Designing a minibinder for DnaC

The target is the DNA replication protein DnaC from an uncultured Blautia species. Its site poses a mixed chemical problem: strand backbones need hydrogen-bond partners, while hydrophobic side chains lie among charged ones. A binder must cover the oily surface without leaving polar groups buried and unpaired.

Target sequence: MVYDTAGHIFAQFEQQKFTREEEADDHVERVLNCDLLILDDLGSEMTTSFVQSALYQIVNTRQMERRSTIISTNLTPGELARRYTPQIASRIEGEYTLLPFAGEDIRKLKKERARGN

Starting binder, 63 residues: NNPPEEIKEVMREALEIVSEESGEKGDEFHFLLVPPYELSEEQLPKVLRVLLKIVRRFFRRRR

Here is the predicted structure of the unmutated complex.
């Protein structure tokens, strides 16, 4: 299991591309190949074309290898599409399950548990 | 074990715990999940701890 913030992950992917550091290579390999990645706080970082490319690589690689990924974000699906790209948003919408967390959604979750039992 | 259901159960548990702690009215945030094909019994409590940390951080940021 690998846990890290989105900003730090993207910084390590950038460092691998431009400096070829072995530490960055090791971190990038763990992010791509671990059985479970928890990518925390997506959307709090500065968005660049490189960040968009790195996120796409992470999502695609892990999906192709059937590895589980949890992404936390305060961005809506529309905000994800505008900030990162329509391709990333389309991939996420097609392959990920969205769990919104708000007061109304908490009530919904309690209802589903009472009925699904 | 069915990995998709185990992850969903851990996520529901994390959300429930933090909702009770906060008194609720959470900010909007989202988890985006690709279910694991395999998740061991040793991993479940570790995942729960990490998810609780994440959810608590989002609640604190609303201030």
């Amino acid at each position: 299991m690998v846990y890290d913030t989105a900003g730090h992950i993207f910084a390590q992917f950038e460092q691998q591309k431009f400096t070829r550091e072995e530490e960055a290579d090791d971190h990038v390999e763990r992010v791509l190949n671990c059985d479970l990645l928890i990518l925390d706080d997506l959307g709090s970082e500065m968005t660049t074309s490189f960040v968009q490319s790195a996120l796409y690589q992470i999502v695609n690689t892990r999906q192709m290898e059937r590895r589980s990924t949890i992404i936390s974000t305060n961005l809506t699906p529309g905000e994800l599409a505008r900030r990162y790209t329509p391709q990333i948003a389309s991939r996420i919408e097609g392959e990920y399950t969205l769990l919104p967390f708000a007061g109304e959604d908490i009530r919904k979750l309690k209802k589903e548990r009472a009925r699904g039992n | 074990n069915n990995p998709p259901e185990e992850i969903k159960e851990v996520m529901r548990e994390a959300l429930e715990i933090v909702s009770e702690e906060s008194g609720e009215k959470g900010d909007e945030f989202h988890f985006l999940l690709v279910p694991p094909y395999e998740l061991s019994e040793e991993q479940l409590p570790k995942v729960l701890r990490v998810l609780l940390k994440i959810v608590r951080r989002f609640f604190r940021r609303r201030r």

The binder meets the site with a strand and two helices. All structures and effects on binding described here come from computation, not experiment. Each design is made from and compared with the reference, the best design so far. Mutations always refer to the binder.

1. Q: What do the loop mutations P36M and Y37D do together with V47I in helix 2?

A: The design comes out behind in the prediction. In the reference, binder Tyr37 rests against target Arg66, while binder Val47 only grazes the target and Pro36 has no steady partner. The variant cannot be placed reliably, so contacts cannot explain the loss.

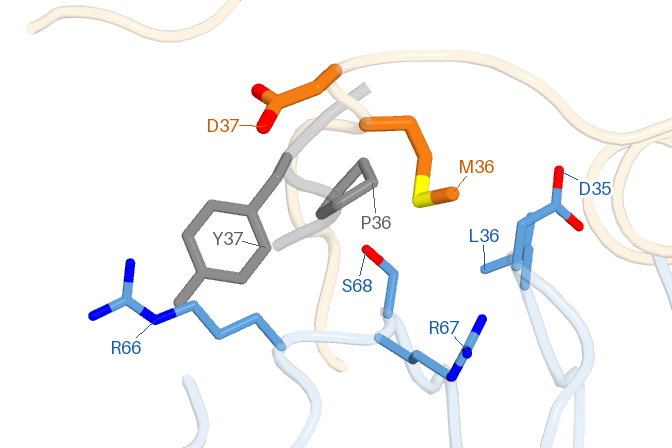
Y37D and P36M, overlaid on the reference pose near target Asp35, Arg66 and Arg67, with old side chains gray, new ones orange and target residues blue. Here and below, any dashes link polar atoms that lie close in one sampled model; the text counts only contacts that most of the models share.

2. Q: How do F29Y and H30P in the strand fare with V50D in helix 2?

A: The modelled interaction gets weaker, and the pose is uncertain. Originally, binder Phe29 and His30 form backbone hydrogen bonds with target Phe101 and Thr73, and binder Val50 meets target Tyr3 and Ile38. Proline lacks a backbone NH for strand pairing and aspartate is costly to bury, but no single cause is isolated.

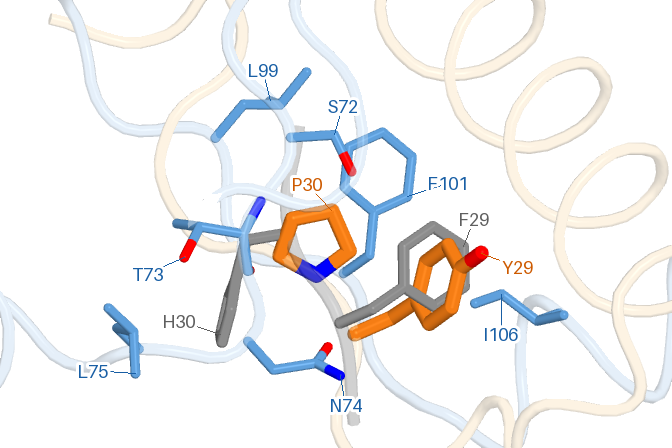
H30P and F29Y beside target Thr73, Leu75 and Phe101.

3. Q: What follows from E28A in a loop and R57Q in helix 2?

A: This is a poorer predicted binder, with no dependable placement. In the reference, binder Glu28 only skims the target, whereas binder Arg57 hydrogen-bonds to target Tyr3 and forms a salt bridge with target Asp40. Neutral glutamine cannot keep that charge pair, which may contribute.

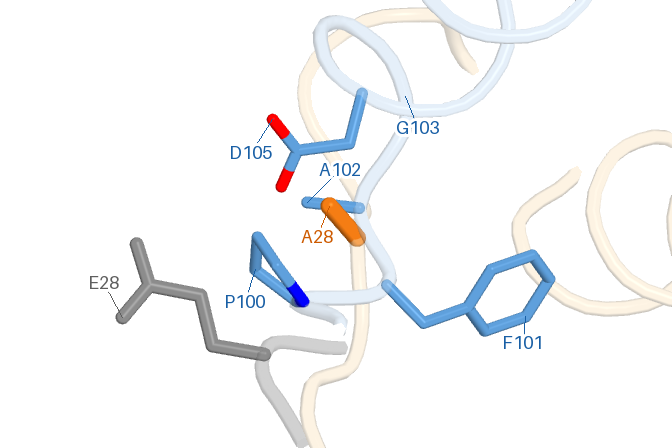
E28A, overlaid on the reference pose near target Phe101 and Ala102.

4. Q: What does V34G do at the end of the strand?

A: The design comes out ahead in the prediction and becomes the reference. Binder Val34 lies against target Tyr96; glycine instead makes a backbone hydrogen bond with target Thr69. Removing the branched side chain may let strand pairing extend. Binder Pro36 also gains target Arg66 and Arg67 as binder Tyr37 leaves Arg66, and binder Pro3 reaches target Thr97.

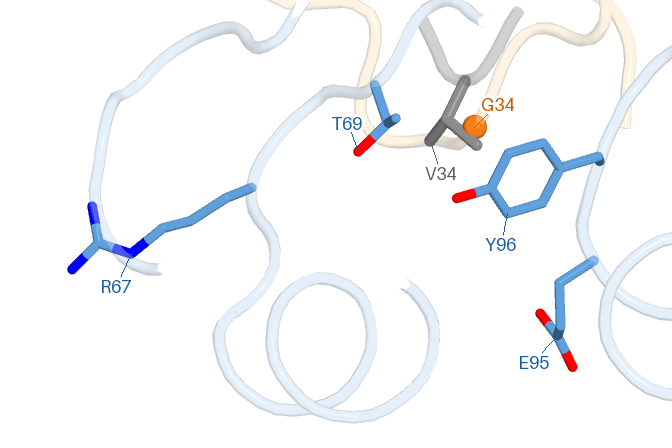
V34G among target Arg67, Thr69, Glu95 and Tyr96.

5. Q: What happens with H30Y and L32W in the strand, plus V50I in helix 2?

A: The design is predicted to bind more tightly, and all three mutations carry forward. Both strand positions keep their backbone pairing. Binder Tyr30 loses histidine's hydrogen bond to the target Leu75 backbone but lies along target Leu75, Thr76 and Pro77. Binder Trp32 retains target Ile92 and Leu98 and adds Pro77, Leu80, Glu93 and Tyr96. Binder Ile50 keeps valine's partners. The larger rings plausibly cover this largely nonpolar patch better, though the credit cannot be divided.

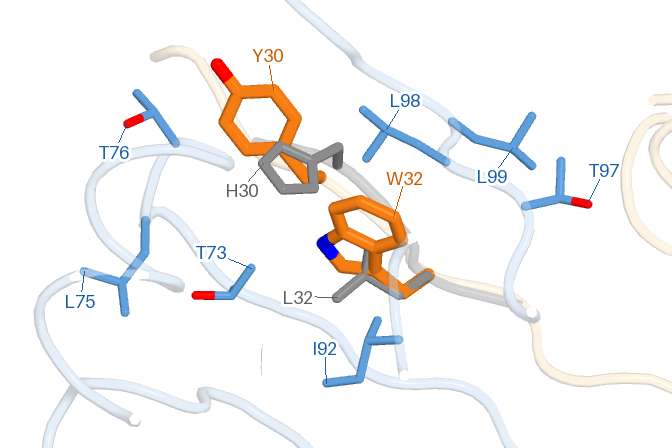
L32W and H30Y near target Leu75, Thr76, Ile92 and Leu98.

6. Q: How does F31L in the middle of the strand fare?

A: Predicted binding is about the same, so the reference stays. Leucine keeps the backbone bond to target Leu99 and contact with target Ser72 and Phe101, but loses target Ile70. A smaller hydrophobic side chain appears sufficient here.

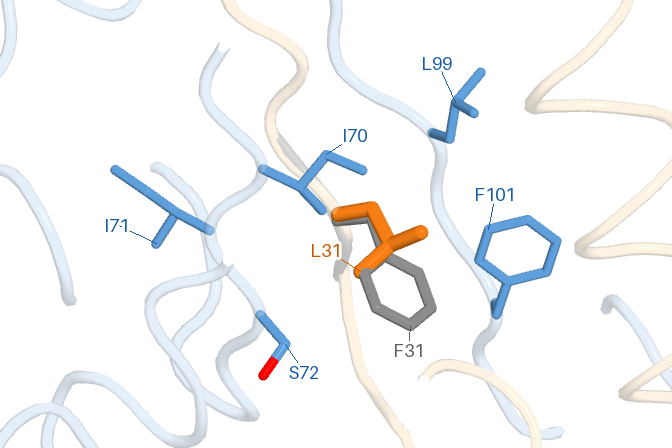
F31L among target Ile70, Ser72, Leu99 and Phe101.

7. Q: What is the effect of E16R in helix 1?

A: The predicted effect is neutral, and the mutation is not kept. A salt bridge with target Arg113 gives way to two neighbouring positive charges. The contacts alone would suggest a penalty; perhaps water and side-chain flexibility soften it.

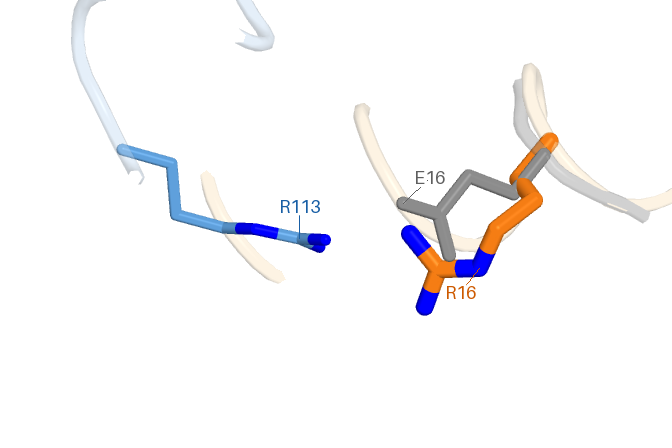
E16R beside target Arg113.

8. Q: What does R63S do at the binder's C-terminus?

A: The design draws level in the prediction and is set aside. Neither arginine nor serine holds a lasting contact with the target, which fits the lack of change.

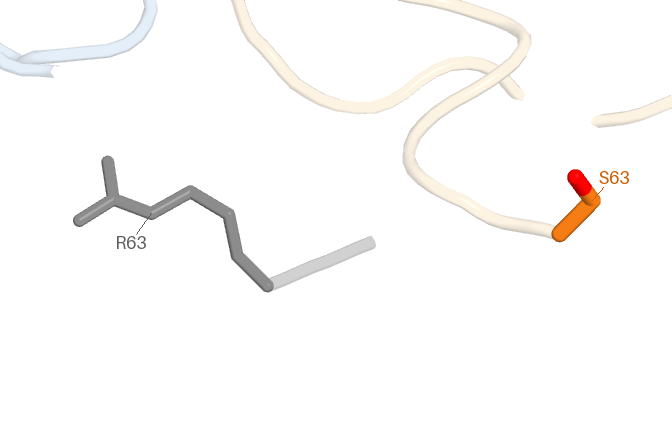
R63S, with the old binder overlaid on the new pose and no target residue close enough to draw.

9. Q: What happens when the loop mutation E28N accompanies F31L?

A: The modelled interaction is essentially unchanged, and the reference stands. Binder Asn28 settles against target Ala102, which glutamate only brushes, and binder Leu31 again keeps its backbone bond while losing target Ile70. These small shifts bring no evident net benefit.

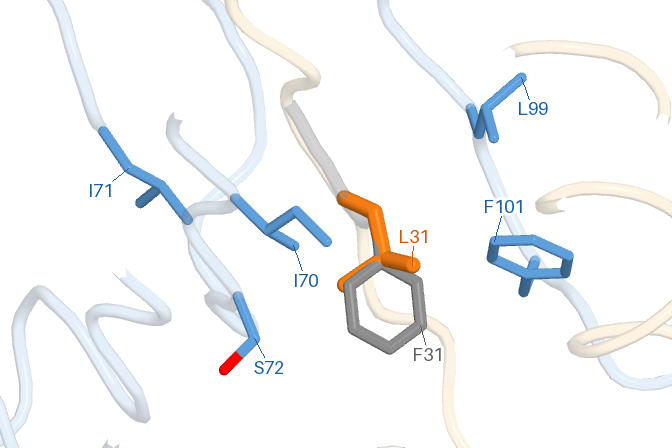
F31L with target Ile70, Ser72, Leu99 and Phe101.

10. Q: How does K25I in a loop combine with I50V and F59H in helix 2?

A: The result is a comparable predicted binder and is not adopted. Binder Ile25 removes a positive charge near target Arg107 and adds contact with target Gly103, while binder His59 loses phenylalanine's contact with target Ile106. Binder Val50 still meets target Tyr3 and Ile38. Gains and losses may cancel, or each may be small.

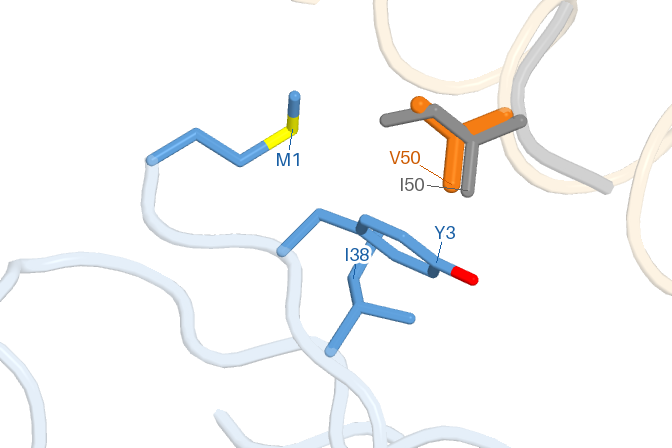
I50V near target Met1, Tyr3 and Ile38.

11. Q: What does G26S do in the loop before the strand?

A: Predicted binding holds steady, and glycine stays. Binder Gly26 makes a backbone hydrogen bond with target Gly103, whereas serine only grazes target Phe101 and Gly103. That loop bond seems to contribute little.

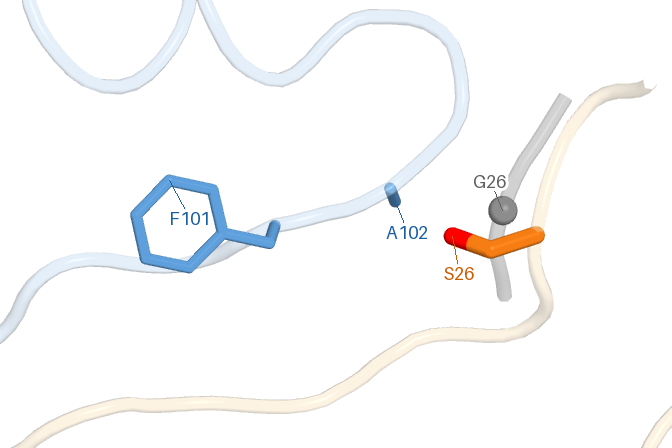
G26S near target Phe101 and Ala102.

12. Q: What follows from P4L in helix 1 and L51F in helix 2?

A: The modelled interaction gets stronger, making this the reference. Neither original residue has a steady target partner. Now binder Leu4 touches target Thr97 and binder Phe51 reaches target Ile70. Binder Lys53 and Ile54 also gain target Tyr3 and Ser72, respectively. Larger hydrophobic side chains may close gaps between the helices and the target, although neither mutation is tested alone.

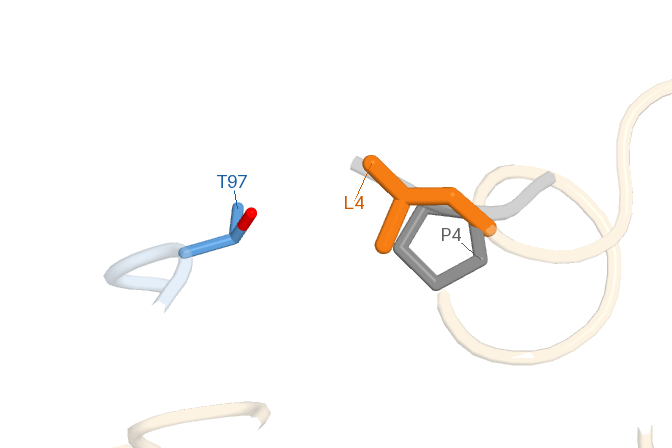
P4L beside target Thr97.

13. Q: How do G34S in the strand, F58Y in helix 2 and R61N in the tail fare?

A: The prediction shows about a tie, so none is kept. Binder Ser34 preserves pairing with target Thr69, adds a hydrogen bond to its backbone and touches target Tyr96. Binder Tyr58 loses target Ser72 but hydrogen-bonds to target Asp41 and the Thr73 backbone. Losing binder Arg61's salt bridge with target Asp41 may offset these additions.

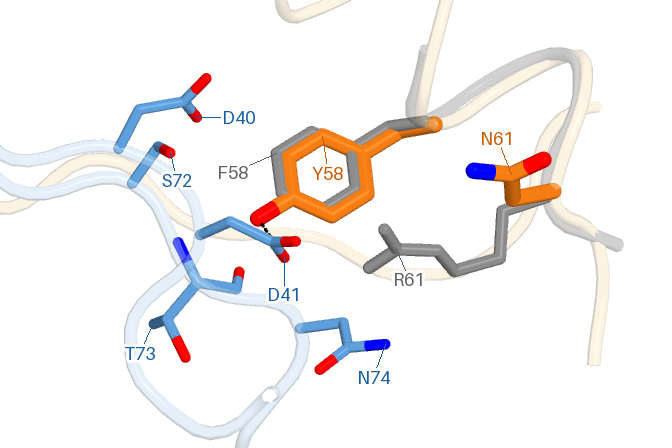
F58Y and R61N near target Asp41, Thr73 and Asn74.

14. Q: What do the loop mutations E28N and P36M do with F29Y in the strand?

A: The predicted effect is negative. Binder Tyr29 keeps its backbone bond to target Phe101, but its ring leaves that residue for target Ser72, Thr73 and Asn74, hydrogen-bonding to Ser72. Binder Met36 lies against target Ser68 and Ile70, giving up proline's contacts with target Arg66 and Arg67 and its backbone bond to Ser68. Binder position 28 remains marginal. Either rearrangement could be costly.

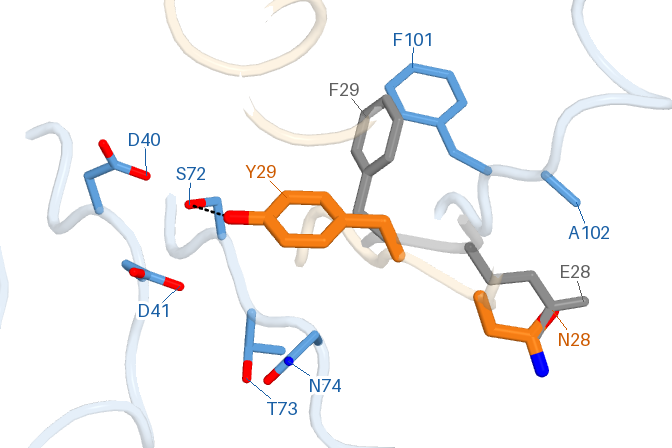
F29Y and E28N among target Ser72, Asn74, Phe101 and Ala102.

15. Q: What does F29Y do alone?

A: The design is predicted to bind more weakly. Like phenylalanine, binder Tyr29 pairs with and rests against target Phe101, though binder Phe58 loses target Ser72. The contacts explain little; the added hydroxyl may be hard to accommodate in this part of the interface.

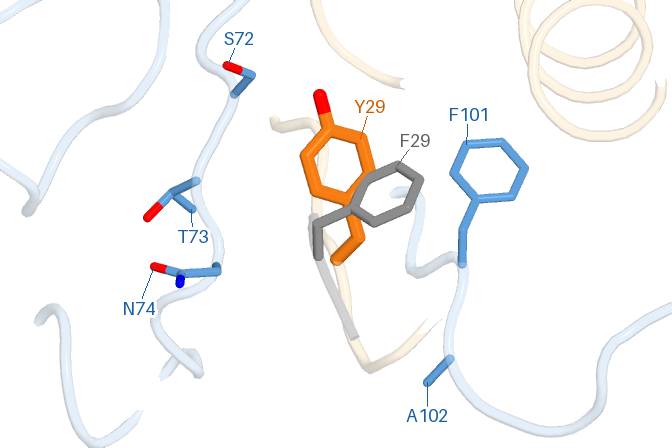
F29Y near target Ser72, Thr73, Asn74 and Phe101.

16. Q: What happens when F29Y joins F31L and the helix 2 mutation Q43R?

A: The design comes out behind in the prediction. Binder Arg43 replaces a hydrogen bond to target Asp35 with a salt bridge and touches target Met1. Binder Tyr29 adds target Ala102 and binder Leu31 keeps phenylalanine's partners, but binder Leu4 and Leu39 lose target Thr97 and Leu36. F29Y is the likeliest cause, since it is unfavorable alone.

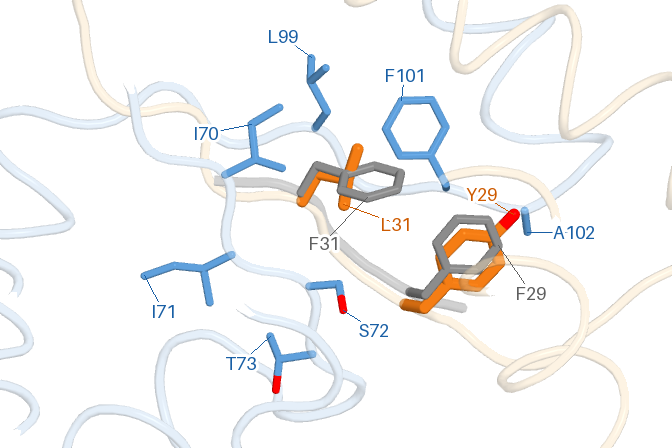
F31L and F29Y among target Ser72, Leu99, Phe101 and Ala102.

The best overall is design 12, a far better predicted binder than the start, with a confidently modelled interface. It carries P4L, H30Y, L32W, V34G, V50I and L51F.

Final sequence: NNPLEEIKEVMREALEIVSEESGEKGDEFYFWLGPPYELSEEQLPKVLRIFLKIVRRFFRRRR

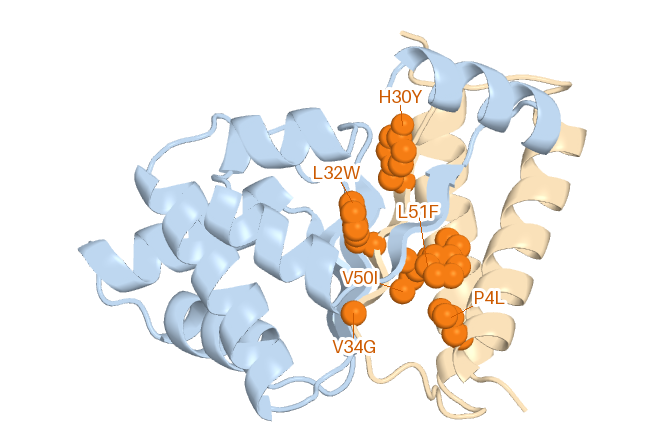
The whole final complex, with the target pale blue, the binder pale orange and side chains that differ from the start as orange spheres.

The predictions favor an interface built on binder positions 29 to 34, whose backbone pairs with target Thr69, Ile71 and Thr73 on one side and Thr97, Leu99 and Phe101 on the other. Along this binder strand they favor phenylalanine at 29, large aromatics at 30 and 32 (tested together), a hydrophobic residue at 31 and a small one at 34.

On the binder's helices, the favored pattern is hydrophobic side chains at 4, 50 and 51, facing target Thr97, Ile38 and Ile70, respectively. Binder Arg57 and the tail's Arg61 complement target Asp40 and Asp41, while binder positions 16, 26 and 63 tolerate the changes tried. The predictions argue most clearly against tyrosine at binder position 29. Proline at 30, aspartate at 37 or 50, methionine at 36 and loss of Arg57 also deserve caution, though they are seen only in combinations.